Client: A phenylalanine sits in a loop near the target's C-terminus, just beyond a helix. The target is the ribonuclease P protein component from a Saprospiraceae bacterium: MADVSHRHKFPATLRLKSKKQIASLFTNKVSVFNHPLLLKYNIEPIDGLPQVAFSVSKKLFKSAVIRNHIKRKMLESYRLEWRDHLIDIGPQKLVVMWIYIGKTDLDYCEIRSGMVKAMKELNRRVLDFEPKKL

My starting binder is a nanobody, numbered sequentially along its chain: QVQLVESGGGLVQPGGSLRLSCAASGFTIRSYVMGWYRQAPGKQRELVARFLSPRLTKYADSVKGRFTISGDNAKNTVYLQMNSLKPEDTAVYYCNARRPPLYPGYNPPQYWGQGTQVTVSS

Backbone model:
Amino acid sequence: MADVSHRHKFPATLRLKSKKQIASLFTNKVSVFNHPLLLKYNIEPIDGLPQVAFSVSKKLFKSAVIRNHIKRKMLESYRLEWRDHLIDIGPQKLVVMWIYIGKTDLDYCEIRSGMVKAMKELNRRVLDFEPKKL
Amino acid sequence: QVQLVESGGGLVQPGGSLRLSCAASGFTIRSYVMGWYRQAPGKQRELVARFLSPRLTKYADSVKGRFTISGDNAKNTVYLQMNSLKPEDTAVYYCNARRPPLYPGYNPPQYWGQGTQVTVSS
């Protein structure tokens, strides 16, 4: 019987791999900051579960071992938290990229907390947006 | 074709209650930011409440604690429960729908109902 965190499974289809969609994240000017993370996002008009990518700067962290360690902590945080905290926008696909902008390799709990706070801020921005008057 | 139809307005005494309904067609409310606005004679249209989900709502300061916005995905309908009504709540109430914004500067298309009159008077 599947009693372990089926809701926490993370198949490869949830990984953002499209170079076009990744590039589109950098053409908009919106980011959500919550130390140690920067969240970039876009909403695609095609239905689908959210897709996610992770980035750690080679400039700030020269060791690949350290960069991979930070990536694993970000991935694990996202895997455990996204279903509960990331906005459900219905028949649209949310595309997100998490960028580590901390200057040191922070503890897992700090990374996880920052990620949840950034997700909540994204939700608030979507709700608070005031469309321009026509 | 997108359509929003409000109902439930009327005349009520101060302190009374009304429940407005906004039936949506042509889209699923689950994927939209739903809202209520109001416009009193001679005033600008103002935000009353927004709904994205039960945990994601926003209210104007003047209505907090008195009004509750909610949605029923099965009926594709959003509601505004208005309690402790005051004469200053008198206005035409409009249902609004829009997509979540993609980025700053993007102004998603908005859809409006035709409005329902709420009058709070002795």

How does it meet that phenylalanine?

Consultant: Its CDR3 lies against that residue, target F129, while CDR2 reaches target I87 and L127, and CDR1 meets target D88. All structures and outcomes here are computed predictions, with no experimental confirmation. Each trial is compared with the baseline, the best design so far.

Client: Would R to T at position 99 and Q to G at position 110 help or hurt?

Consultant: Hurt, by prediction. In CDR3, R99 hydrogen-bonds to target Q92 and Q110 rests on target P131. The shorter replacements may lack the reach, but the variant cannot be placed reliably, and neither substitution is tested alone.

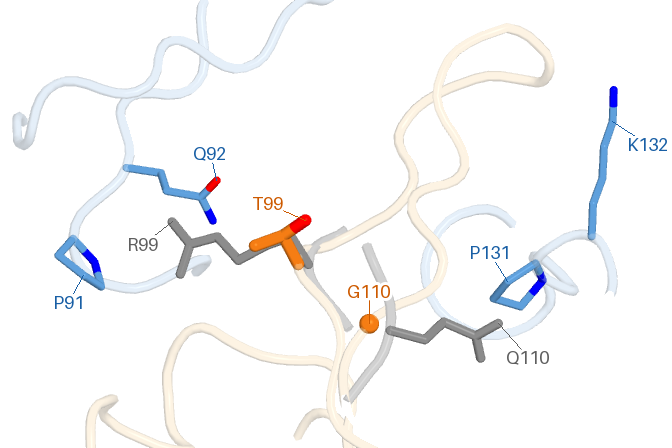
R to T at position 99 and Q to G at position 110, overlaid on the earlier pose near target Q92 and P131, with old side chains gray, new ones orange and target residues blue. Throughout, dashed lines are the polar contacts of just the one model drawn; the discussion ignores those that don't recur across predictions.

Client: Is binding lower or higher after L to W at position 52 and L to T at position 102?

Consultant: Predicted to be much lower. L52 in CDR2 touches target I87, and L102 in CDR3 touches target I43. One hydrophobic contact gets a bulky ring and the other a small polar group; either could explain why no convincing pose emerges.

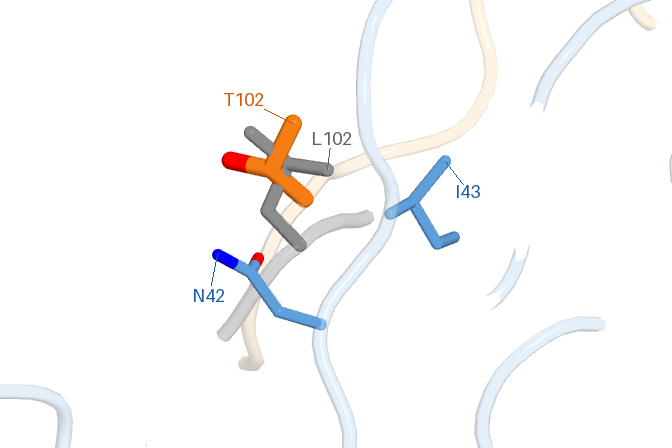
L to T at position 102, beside target N42 and I43.

Client: R to Q at position 98 with P to D at position 104: good idea or bad?

Consultant: Good idea; predicted affinity rises, and this becomes the baseline. R98 hydrogen-bonds to the backbone of target V126 and F129, whereas Q98 only grazes P131. Position 104 trades target V30 for a faint touch on F129. Elsewhere, binder Y37 gains target P131 and binder P100 gains target I87 and I89, so resettling may outweigh the lost bonds.

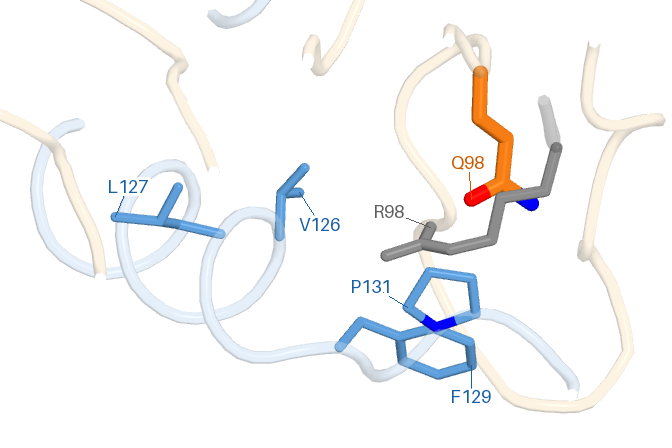
R to Q at position 98, near target V126, F129 and P131.

Client: Would R to H at position 50 help or hurt?

Consultant: It is expected to hurt badly. R50 in CDR2 hydrogen-bonds to the backbone of target L127 and F129. Histidine is shorter and mostly neutral, so it probably cannot replace those bonds, and the pose becomes uncertain.

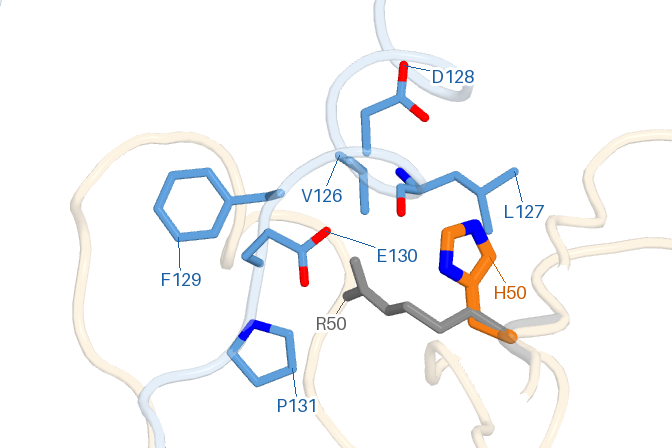
R to H at position 50, overlaid on the earlier pose near target L127, F129 and E130.

Client: Is binding lower or higher with Y to R at position 103 and P to E at position 109?

Consultant: Higher in the prediction, so both are kept. Y103 lies on target V30 and hydrogen-bonds to N42; R103 only brushes that area. Position 109 has no lasting contact either way. The benefit may be indirect, since binder Q98 settles onto target F129 and P131, and binder N96 also reaches P131.

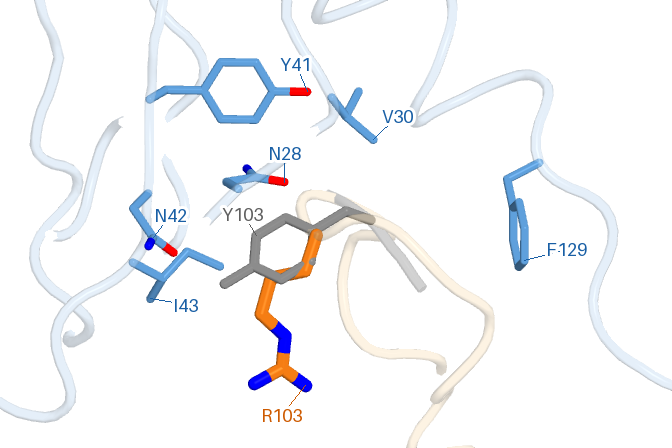
Y to R at position 103, near target N28, V30 and N42.

Client: What about L to F at position 102 and D to S at position 104?

Consultant: Bad idea; predicted binding drops sharply. L102 now nestles among target Y41, I43 and L122, and phenylalanine retains only I43 of these. S104 loses the backbone hydrogen bond that D104 makes with target N28. Poorer shape fit or the lost bond could be responsible.

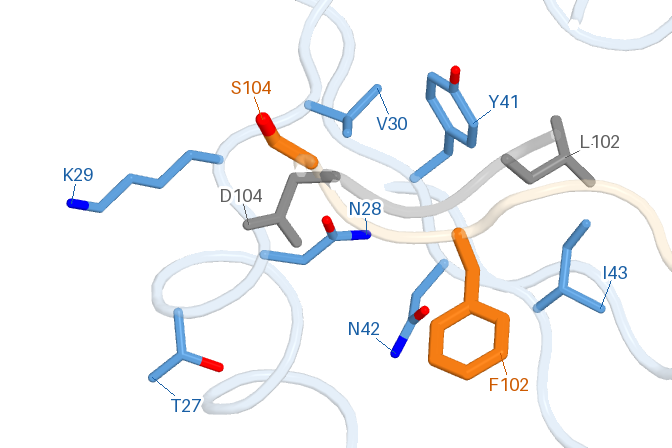
L to F at position 102 and D to S at position 104, near target N28, V30, Y41 and I43.

Client: Would R to P at position 50 help or hurt?

Consultant: Hurt, and heavily, as modelled. Proline cannot donate arginine's hydrogen bonds to the backbone of target L127 and F129, and it may distort the binder's strand. No dependable pose remains.

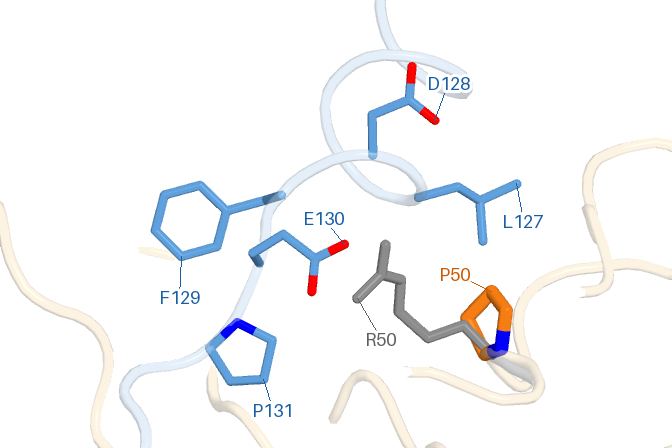
R to P at position 50, overlaid on the earlier pose near target L127 and F129.

Client: Is binding lower or higher after Q to I at position 98 and R to D at position 103?

Consultant: Far lower, computationally. I98 keeps glutamine's contacts with target F129 and P131, and D103 even gains a salt bridge to target R125. But binder P101 leaves target V126, and binder R99 loses its bond to target Q92. The new charge pair may come at the expense of the loop's wider fit.

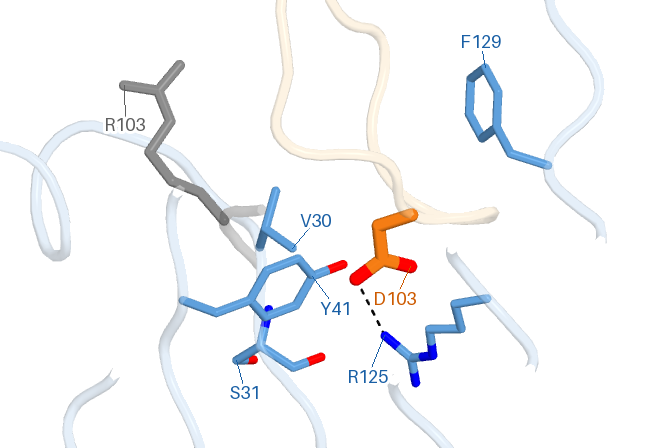
R to D at position 103, with the old binder overlaid on the new pose near target V30 and R125.

Client: P to V at position 101: good idea or bad?

Consultant: Bad idea; expected affinity falls. P101 touches target V126 and F129, while valine keeps only F129. The pose shifts, taking binder Y37 and N96 off target P131. Proline's ring plausibly holds CDR3 in a shape that fits here.

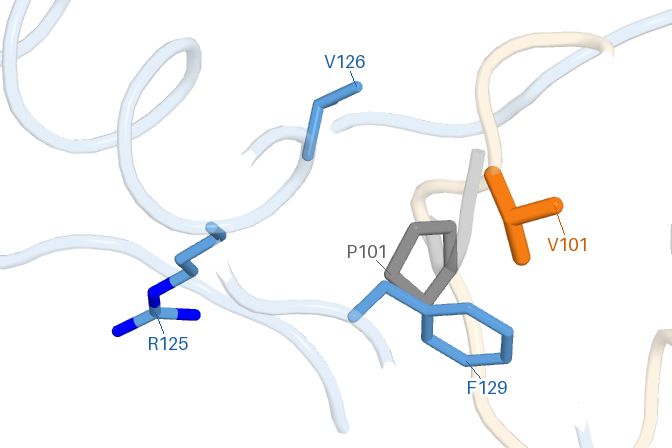
P to V at position 101, near target V126 and F129.

Client: Would R to K at position 30 and L to F at position 52 help or hurt?

Consultant: The prediction says hurt. K30 in CDR1 preserves the salt bridge to target D88 but loses G90. F52 keeps target I87 and adds V126, while binder P101 loses V126. The ring may crowd its neighbor, though the lysine could contribute too.

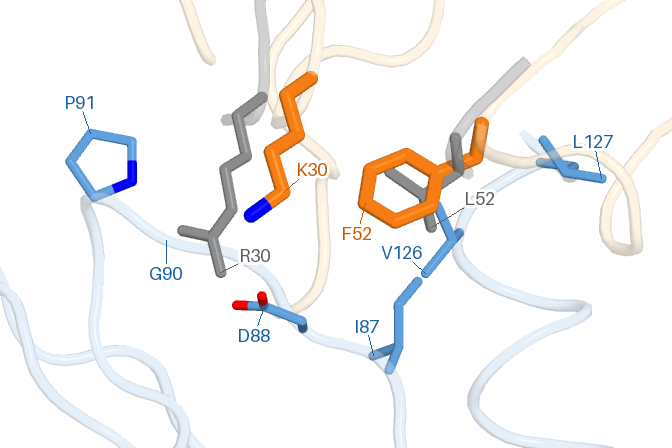
R to K at position 30 and L to F at position 52, near target I87, D88 and V126.

Client: Is binding lower or higher with L to G at position 52?

Consultant: Much lower, by prediction, with no trustworthy pose. Glycine removes the side chain resting on target I87, suggesting that this hydrophobic contact helps seat CDR2.

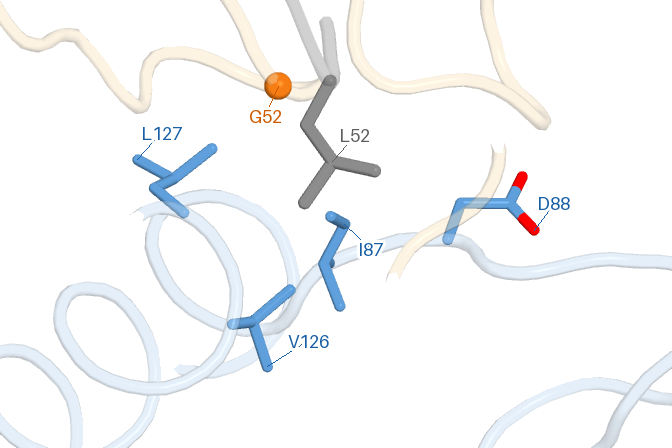
L to G at position 52, near target I87.

Client: Y to P at position 106: good idea or bad?

Consultant: Good idea; modelled binding improves, giving a new baseline. Neither residue holds a consistent target contact, though binder L56 gains target I87. Proline may stiffen CDR3 usefully, but that is an inference.

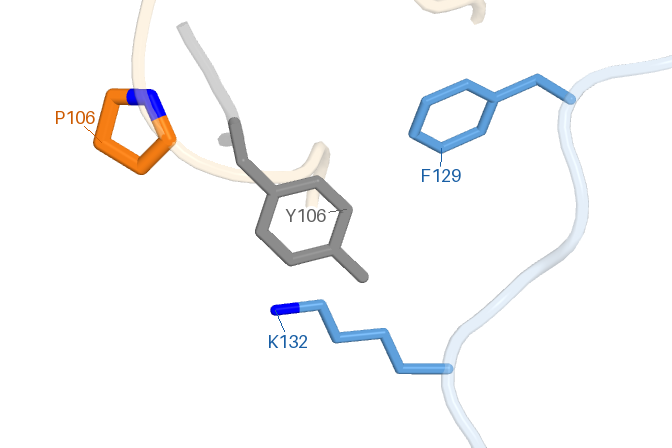
Y to P at position 106, with target F129 and K132.

Client: Would L to Q at position 56 and P to L at position 101 help or hurt?

Consultant: They are predicted to hurt greatly. L56 in CDR2 spans target I87, N123 and L127; polar glutamine retains only N123. L101, like valine before it, keeps target F129 but loses V126. Both give up hydrophobic contact, so their shares cannot be separated.

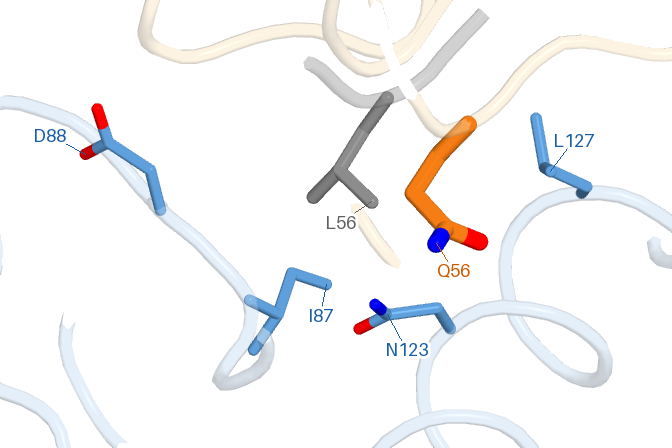
L to Q at position 56, near target I87, N123 and L127.

Client: Is binding lower or higher after G to D at position 105?

Consultant: Computed to be higher, and the substitution is carried forward. Neither residue at this CDR3 position steadily touches the target, and a few nearby contacts disappear, including binder N107 with target K132. The contacts do not explain the gain.

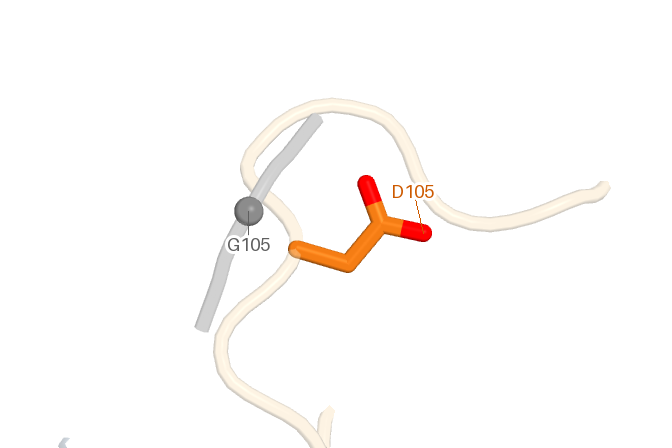
G to D at position 105, with no target residue close enough to draw.

Client: R to Y at position 50 with R to H at position 55: good idea or bad?

Consultant: Bad idea; predicted binding plunges and the pose is unresolved. In the baseline, R50 adds a salt bridge with target E130 to its backbone bonds, and R55 hydrogen-bonds to the backbone of target D84. Losing R50 could suffice, given the earlier trials there, so the role of R55 stays uncertain.

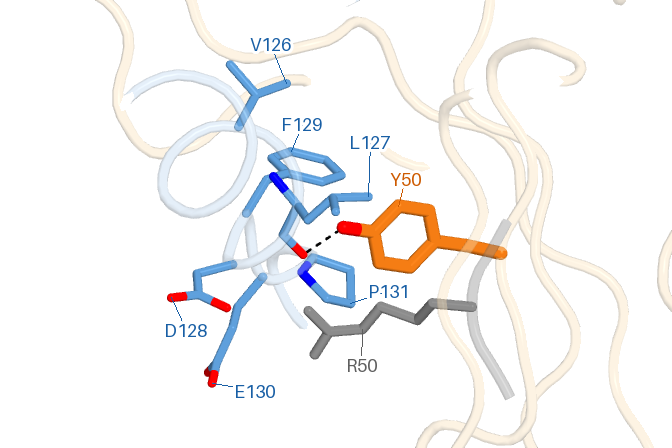
R to Y at position 50, overlaid on the earlier pose near target L127, F129 and E130.

Client: Would L to Y at position 52 help or hurt?

Consultant: Hurt, by a wide predicted margin. Tyrosine keeps target I87, adds D88, I89 and V126, and hydrogen-bonds to the D88 backbone, while binder L102 loses target I89. The extra contacts do not pay off. With tryptophan, phenylalanine and glycine also in losing variants, leucine's size and shape seem to suit this spot.

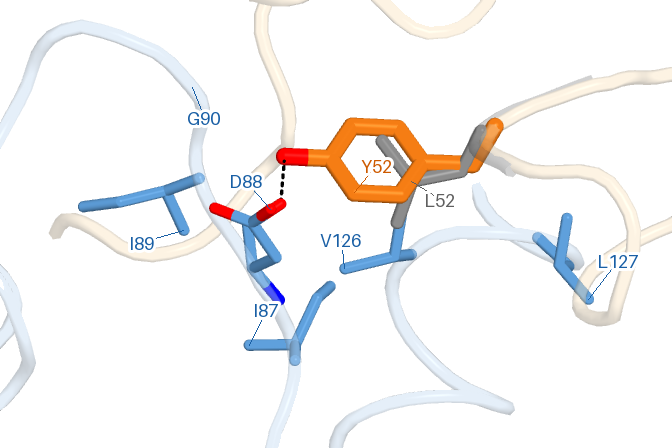
L to Y at position 52, near target I87, D88, I89 and V126.

Client: Which design comes out best overall?

Consultant: The one carrying Q98, R103, D104, D105, P106 and E109, all in CDR3. It is predicted to bind far better than the start, with a confidently modelled interface: QVQLVESGGGLVQPGGSLRLSCAASGFTIRSYVMGWYRQAPGKQRELVARFLSPRLTKYADSVKGRFTISGDNAKNTVYLQMNSLKPEDTAVYYCNAQRPPLRDDPNPEQYWGQGTQVTVSS

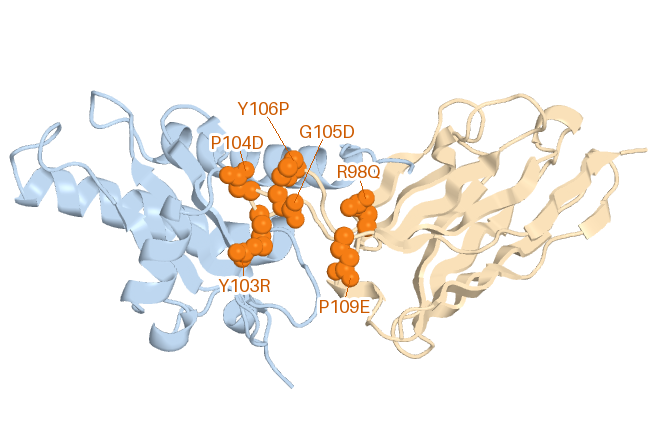
The final complex, with the target pale blue, the binder pale orange and side chains that differ from the start as orange spheres.

Client: So what does this target want from a binder?

Consultant: The predictions favor arginine at binder position 50, bonding to the backbone of target L127 and F129 and pairing with E130, leucine at 52 against target I87, and proline at 101 against target V126 and F129. Single substitutions support each of those.

Evidence from paired changes is less certain, but favors leucine at 56 on target L127, leucine at 102 among target Y41, I43 and L122, and Q98 beside target F129 and P131, with R103 and D104 bonding to target N42 and N28. Binder R30 and K58 supply salt bridges to target D88 and D128.

The predictions argue against replacing R50 or P101, putting an aromatic ring or glycine at 52, or trusting an added contact that disturbs others. They leave room for improvement in the outer part of CDR3, where D105 and P106 help without steadily touching the target.